# Reshaping a minibinder against a bacterial ribonuclease P protein

The binder covered a surface on the protein component of bacterial ribonuclease P where a lysine-rich helix lies beside several strands and arginine-bearing loops. The 82-residue minibinder met it mainly with its second and third helices.

Target sequence: MLPREKRLSKSKDIKNILKNGKRVSMNGMSLYVLEGRGRIGFITTRGFKNAVCRNRARRRVRGAFESEKISLDNYDLLFVIRPEVSNLDFSEIQETVRGLISDVKNR

Starting binder: FSREEREELMKILEKIMEILKELRRRSYANSEEADRLMDFVEIIMYMIEDADEDDEESEEFIFELLEELFEMFFEFLEEFFQ

The two are predicted to dock like this:
Amino acid sequence: MLPREKRLSKSKDIKNILKNGKRVSMNGMSLYVLEGRGRIGFITTRGFKNAVCRNRARRRVRGAFESEKISLDNYDLLFVIRPEVSNLDFSEIQETVRGLISDVKNR
Amino acid sequence: FSREEREELMKILEKIMEILKELRRRSYANSEEADRLMDFVEIIMYMIEDADEDDEESEEFIFELLEELFEMFFEFLEEFFQ
Repeated sequence: MLPREKRLSKSKDIKNILKNGKRVSMNGMSLYVLEGRGRIGFITTRGFKNAVCRNRARRRVRGAFESEKISLDNYDLLFVIRPEVSNLDFSEIQETVRGLISDVKNR
Repeated sequence: FSREEREELMKILEKIMEILKELRRRSYANSEEADRLMDFVEIIMYMIEDADEDDEESEEFIFELLEELFEMFFEFLEEFFQ
């Protein structure tokens, strides 16, 4: 579990990053990046079958991100997770996370 | 939110999604902005479906996101048809 100061969860912060962040997307995930203080959030969209599926998808994407051991430095990150992620195995999720990070750096 | 309010908000958001999908198809130049707005709409739709009827904190959160969404959507339409 991330410390409270490392979580991007307040409405004003989510609103701000969705409006102003750099956006990239791949395989049912969108990544938003904005200058900040090293916080990260994981949210889901509509269309999951139930809360169990939704929470599992969020956990798998978080786990994949943590496995990459990427330093956030002075950036806030928000992952937006769609139901299509449920069709991916864990290695595909890891590859997607790596691809999203690479793509947002080139923007 | 009452059940009637939820149904009305969902209808409005579904219409916005339909418009965004159509405009995305008409212009490659606007596809990234349309995708950002579609993310926003789908997140809000989830929050409306998930919120308990008397959950004031969730309602405040949802209204803050709705206000921003409507502002961004209106600006998108102005730029698209300019």

All structures and binding effects here were computed, so they are plausible estimates rather than measurements. Each mutant was built on the running best, initially the starting binder, and compared with it. Substitutions always refer to the binder.

## Helix 2 along the strands and loops

The first mutant carried R36D, Y46D and E49D, and was predicted to bind far more loosely than the running best. Binder R36 had hydrogen-bonded to the backbone of target L18 and G21, Y46 had rested against target T45, R46 and R54, and E49 had formed a salt bridge with target R46. No reliable pose emerged, but extra negative charge evidently did not suffice on this basic surface.

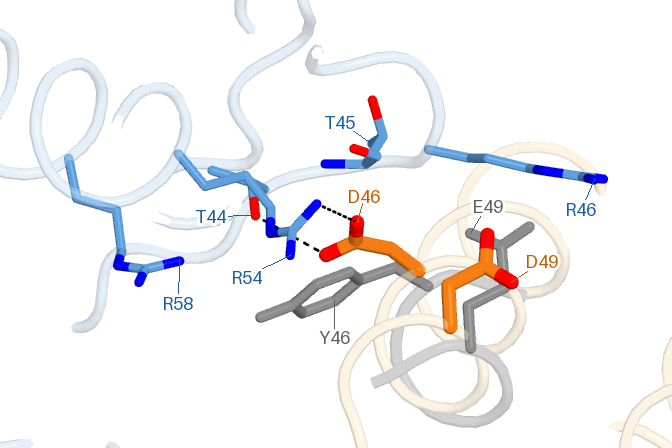
Y46D and E49D near target T45, R46 and R54, with old side chains gray, new ones orange and target residues blue. Each close-up shows one of several predicted models, with close polar atoms joined by dashes; a bond that most other predictions lack is treated as absent in the text.

Per the model, F40I with E42Q probably enhanced recognition of the target. Isoleucine kept the phenylalanine's contact with target L18. Glutamine gave up a salt bridge to target R82 but retained the packing on target T45 and the backbone hydrogen bond to target R46. The contacts did not explain the gain, and this mutant became the running best.

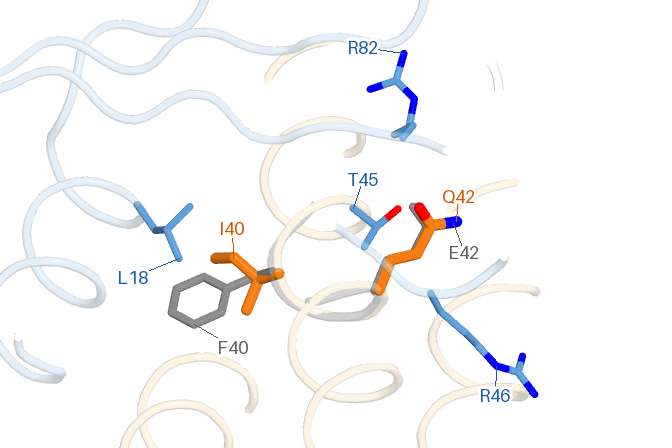
E42Q and F40I beside target L18, T45, R46 and R82.

## Helix 3 and the flanks of helix 2

The modelled interface with E64N, L65I and E68D was likely worse than that of the running best. Position 64 lost its hydrogen bond to target S11, and I65 only grazed target K15, where leucine had packed. The shorter D68 paired with target K15 instead of K19. Together, the substitutions seemed to thin the contact with the target's helix.

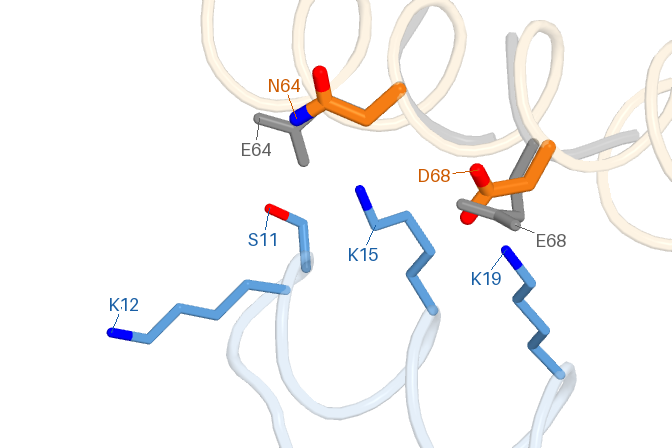
E68D and E64N near target S11, K15 and K19.

As a result of R36Y and F61N, predicted affinity decreased. Tyrosine kept the hydrogen bond to the backbone of target L18 but not G21. N61 hydrogen-bonded to target S11 and K15, yet lost the phenylalanine's nonpolar contact with target I14. The pose also shifted, bringing binder R24 near target R82, a potentially repulsive pairing.

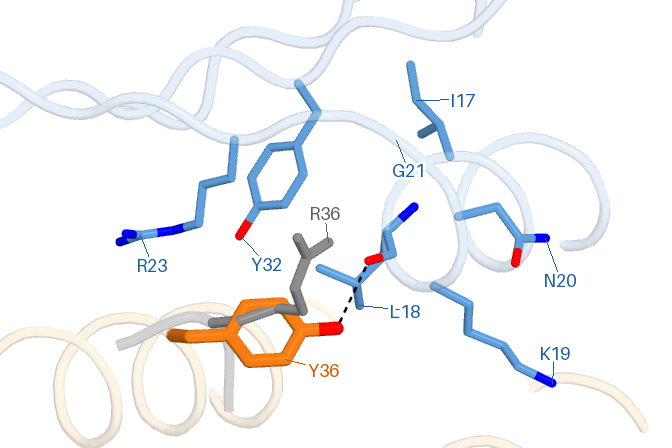
R36Y beside target L18, G21, R23 and Y32.

The binder was next altered by D35W, F61T and M72W, and its modelled grip loosened greatly. W35 settled against target R23, and W72 extended the methionine's contact with target K19 to K15 and L18. However, T61 hardly reached target S11 and left I14, while binder D39 lost its hydrogen bond to target S30. Added bulk apparently could not offset these losses.

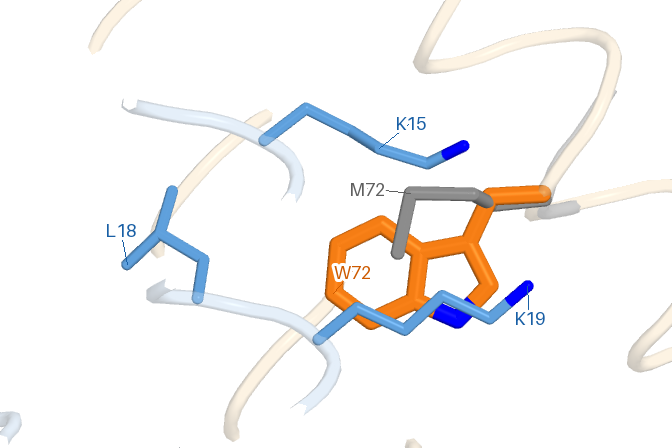
M72W near target K15, L18 and K19, with the old binder laid onto the new pose.

Combining I43A, Y46F and E49D gave a far looser predicted binder than the running best. F46 kept the tyrosine's packing, and D49 still paired with target R46, though without packing against it. Alanine could not fill the space that binder I43 had occupied against target L18, I43 and V80. An emptied hydrophobic patch was a plausible cause, although no mutant isolated it.

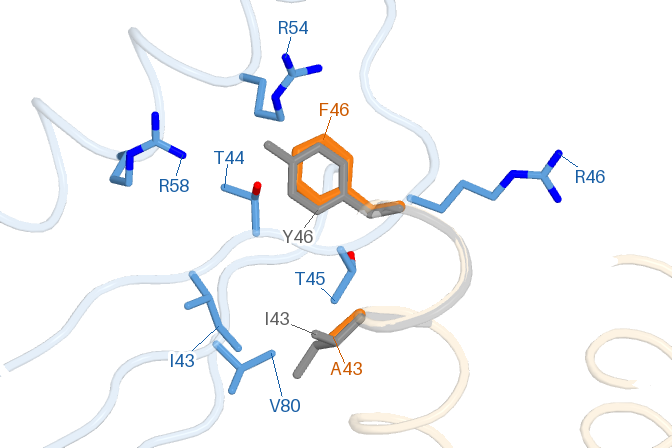
Y46F and I43A near target I43, T45, R46 and V80.

M45Q with E68L probably left recognition intact in the model, and the running best stayed. Glutamine lay against target R46 as methionine had. Leucine lost the salt bridge to target K19 but still packed on K15 and K19, whose long side chains are largely hydrocarbon. Binder E67 and E71 formed new salt bridges with those lysines, perhaps compensating.

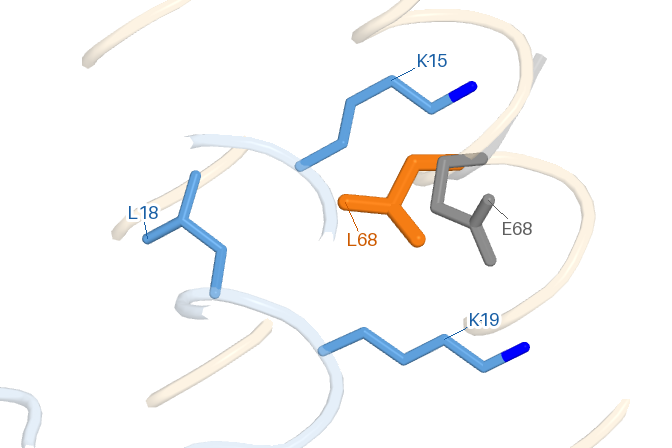
E68L beside target K15, L18 and K19.

With S31R, Y46A and E64I, the predicted interface was likely better than that of the running best. Position 31 made no lasting target contact before or after. Alanine still touched target T45 and R46 but not R54, so the ring was dispensable here. I64 traded the hydrogen bond to target S11 for packing on K15, possibly a better use of that position. All three were carried forward in the new running best.

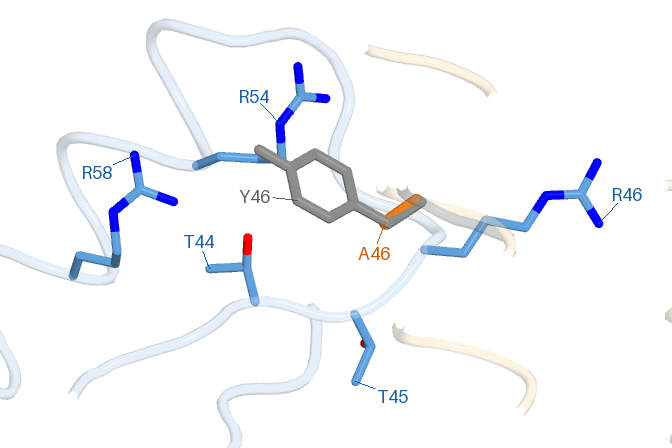
Y46A near target T45, R46 and R54.

## The rim around the target's lysines and arginines

Predicted affinity held after D35E, M45Q and E68L. The longer E35 reached a salt bridge with target R23, which aspartate had only brushed, and binder E32 paired with it too. Q45 still packed on target R46, and L68 on target K15 and K19. The new salt bridges brought no net gain, perhaps because water competes for exposed charges.

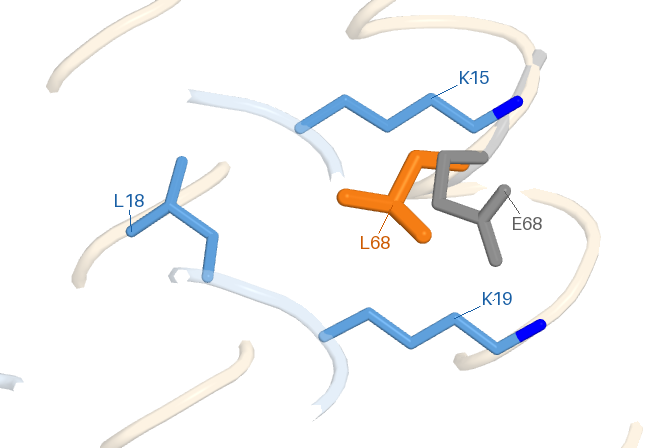
E68L against target K15, L18 and K19.

L9Y, M47Q and E68L were introduced together, and the computed grip stayed as it was. Position 9 remained out of steady contact, and Q47 came only faintly into contact with target I43. L68 kept its packing on the target's lysines, while binder E71 again took over the salt bridge to target K19.

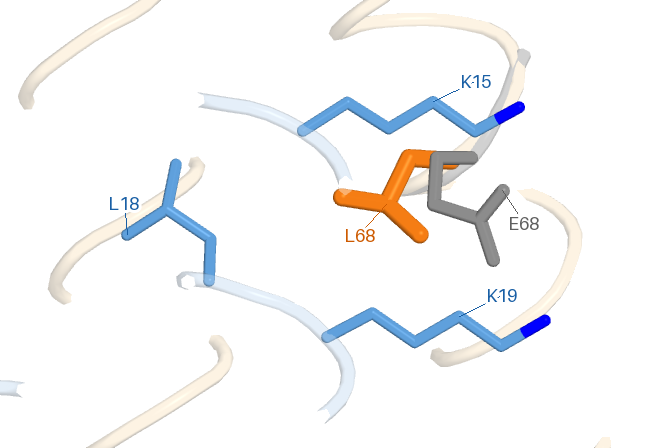
E68L with target K15, L18 and K19.

The mutant with D35E, M38I and E68L was predicted to bind about as tightly as the running best. E35 packed and paired with target R23, and neither residue at 38 steadily touched the target. Binder E71 once more replaced E68 as the partner of target K19, suggesting that the charge need not come from position 68.

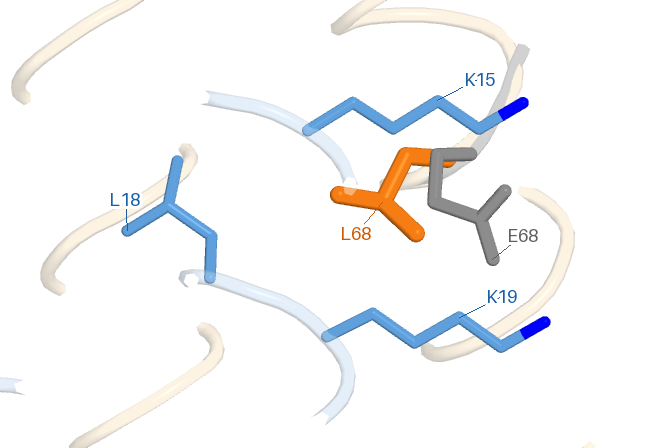
E68L near target K15, L18 and K19.

According to the model, M10F, D39E and F61Y probably preserved recognition. F10 lost the methionine's faint contact with target R46. E39 kept the salt bridge to target R23 and hydrogen bonds to S30 and Y32, but lost R82. Y61 left target I14, hydrogen-bonded to the S9 backbone and packed on K10 and S11. An aromatic ring at 61 could apparently settle in more than one way.

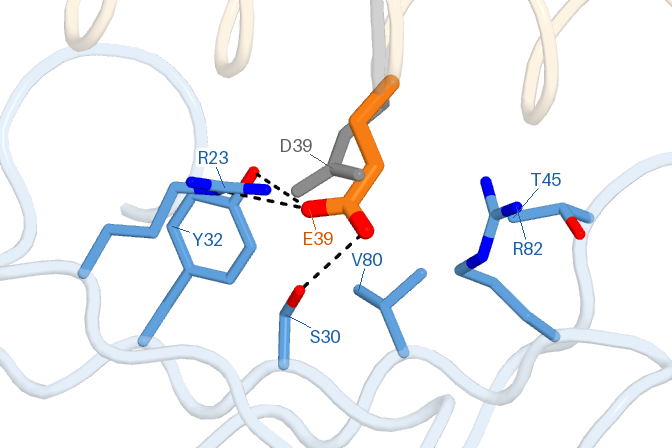
D39E among target R23, S30, Y32, V80 and R82.

The computed interface for D35E, I44L and D50M was likely equal to that of the running best. E35 again paired with target R23, and position 44 stayed clear of the target. Methionine replaced the aspartate's salt bridge to target R54 with packing, so either kind of contact seemed acceptable there.

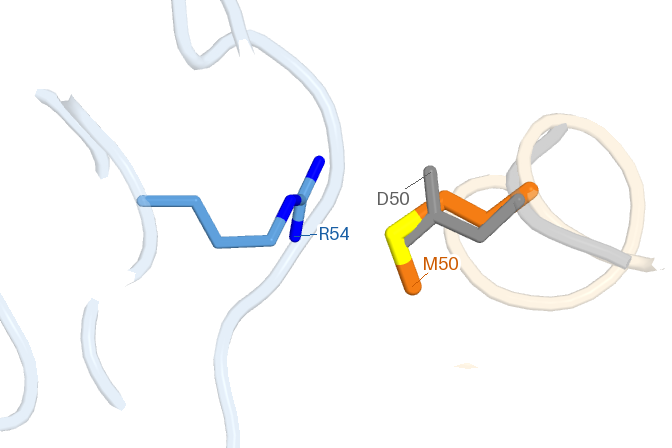
D50M beside target R54.

## The central patch and its borders

With R36Y, A46E and F61S, predicted affinity fell steeply. In the running best, R36 hydrogen-bonded to the backbone of target L18, K19 and G21, A46 sat against target T45 and R46, and F61 covered target S11 and I14. The model found no dependable pose, so the loss could not be traced to any one substitution.

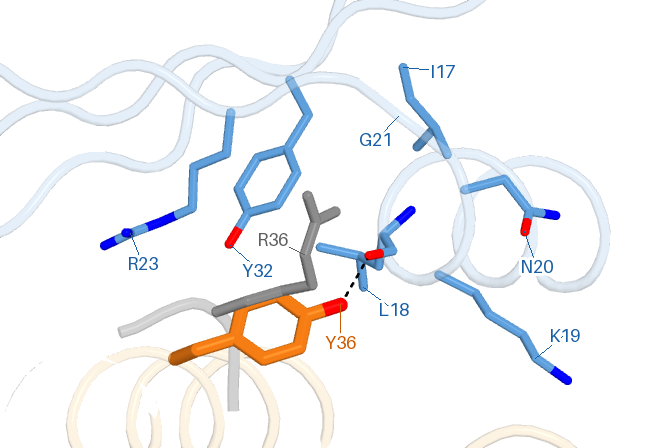
R36Y near target L18, K19, G21, R23 and Y32.

The substitutions R36L, E49T and I64H greatly loosened the modelled grip. Leucine still packed on target Y32, but its side chain could not donate the arginine's hydrogen bonds to the backbone at the end of the target's helix. T49 lost hold of target R46, and H64 lay on target S11 instead of K15. Losing two polar anchors at once may explain the size of the drop.

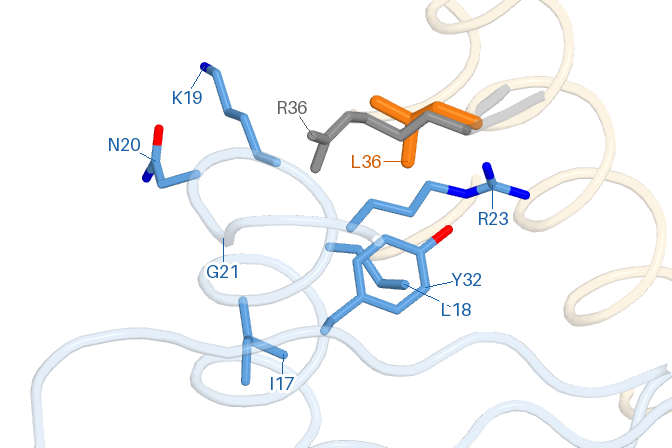
R36L beside target L18, K19, G21, R23 and Y32.

A mutant bearing M10I, E14I and D39E was expected to bind as tightly as the running best. I10 skimmed target R46 as methionine had, and I14 gave up a salt bridge to it. E39 kept both salt bridges, to target R23 and R82, and the hydrogen bonds to S30 and Y32. Either acid appeared to suit this polar cluster.

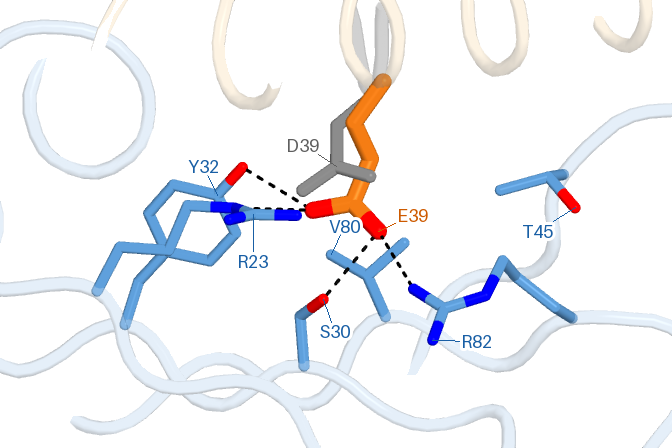
D39E with target R23, S30, Y32, V80 and R82.

In the model, Q42V, F61Y and I64V probably left recognition unchanged. V42 retained the packing on target T45 and the hydrogen bond to target R46, which uses only backbone atoms. Y61 again exchanged target I14 for the S9 backbone and nearby packing. The smaller V64 still lay on target K15 and also touched S11.

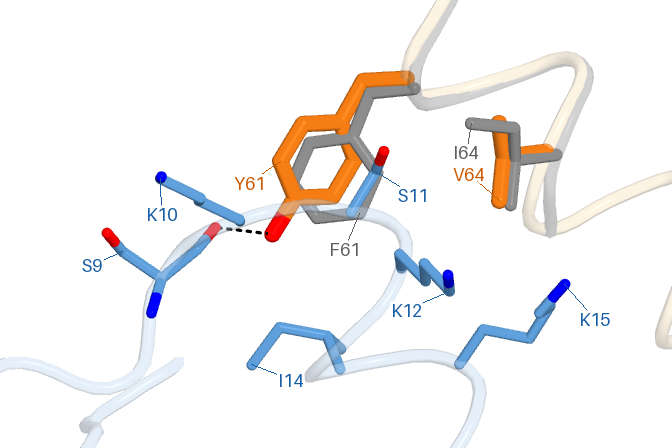
F61Y and I64V near target S9, S11, I14 and K15.

M45Q with D50M gave a predicted interface likely on a par with the running best. Q45 stayed against target R46, though binder A46 lost contact with that arginine, and M50 packed on target R54 in place of the salt bridge. Both positions seemed to accept a change in polarity.

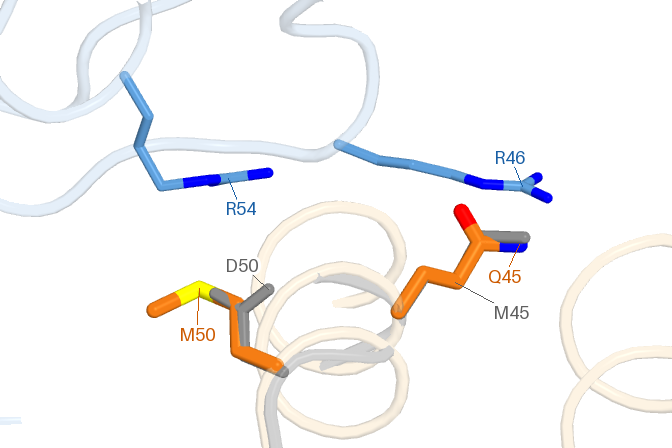
M45Q and D50M beside target R46 and R54.

After E32P, I43M and E49D, predicted affinity decreased. Proline removed the salt bridge to target R107 and may have strained helix 2. Methionine reached the same target L18, I43 and V80 as isoleucine, though its flexibility could carry a cost. D49 kept its salt bridge to target R46 but lost the packing. Any of the three could have contributed.

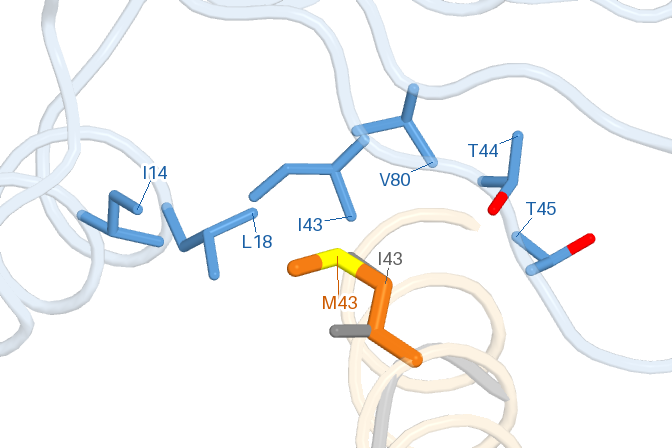
I43M near target L18, I43 and V80.

## The whole interface

The overall best design carried S31R, F40I, E42Q, Y46A and E64I. It was predicted to bind far better than the starting binder, with a confidently modelled interface.

Final binder: FSREEREELMKILEKIMEILKELRRRSYANREEADRLMDIVQIIMAMIEDADEDDEESEEFIFILLEELFEMFFEFLEEFFQ

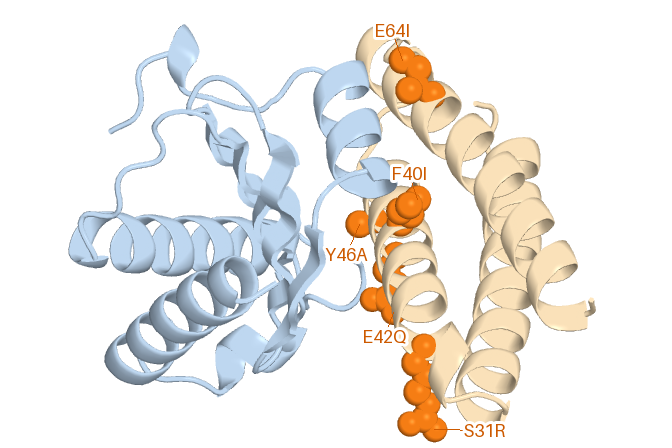
The final complex, with the target pale blue, the binder pale orange and side chains that differ from the start as orange spheres.

Because substitutions came in groups, the preferences at single positions remain inferences. The predictions favored a hydrophobic center, with binder I40 on target L18 and binder I43 on target L18, I43 and V80. Around it, they favored arginine at 36 to engage the target's backbone, an acid at 39 facing target R23, S30, Y32 and R82, and glutamate at 49 along target R46. Glutamine or valine at 42 supported the backbone hydrogen bond, and alanine sufficed at 46.

On helix 3, the predictions favored an aromatic ring at 61, with isoleucine or valine at 64 against target K15. Positions 45, 50 and 68 accepted both polar and nonpolar side chains, and an extra salt bridge from 35 brought no evident gain. The changes to avoid were those seen only in mutants predicted to bind more weakly, chiefly replacing binder R36 or I43, shortening E49, and putting an acid at 46 or a small polar residue at 61.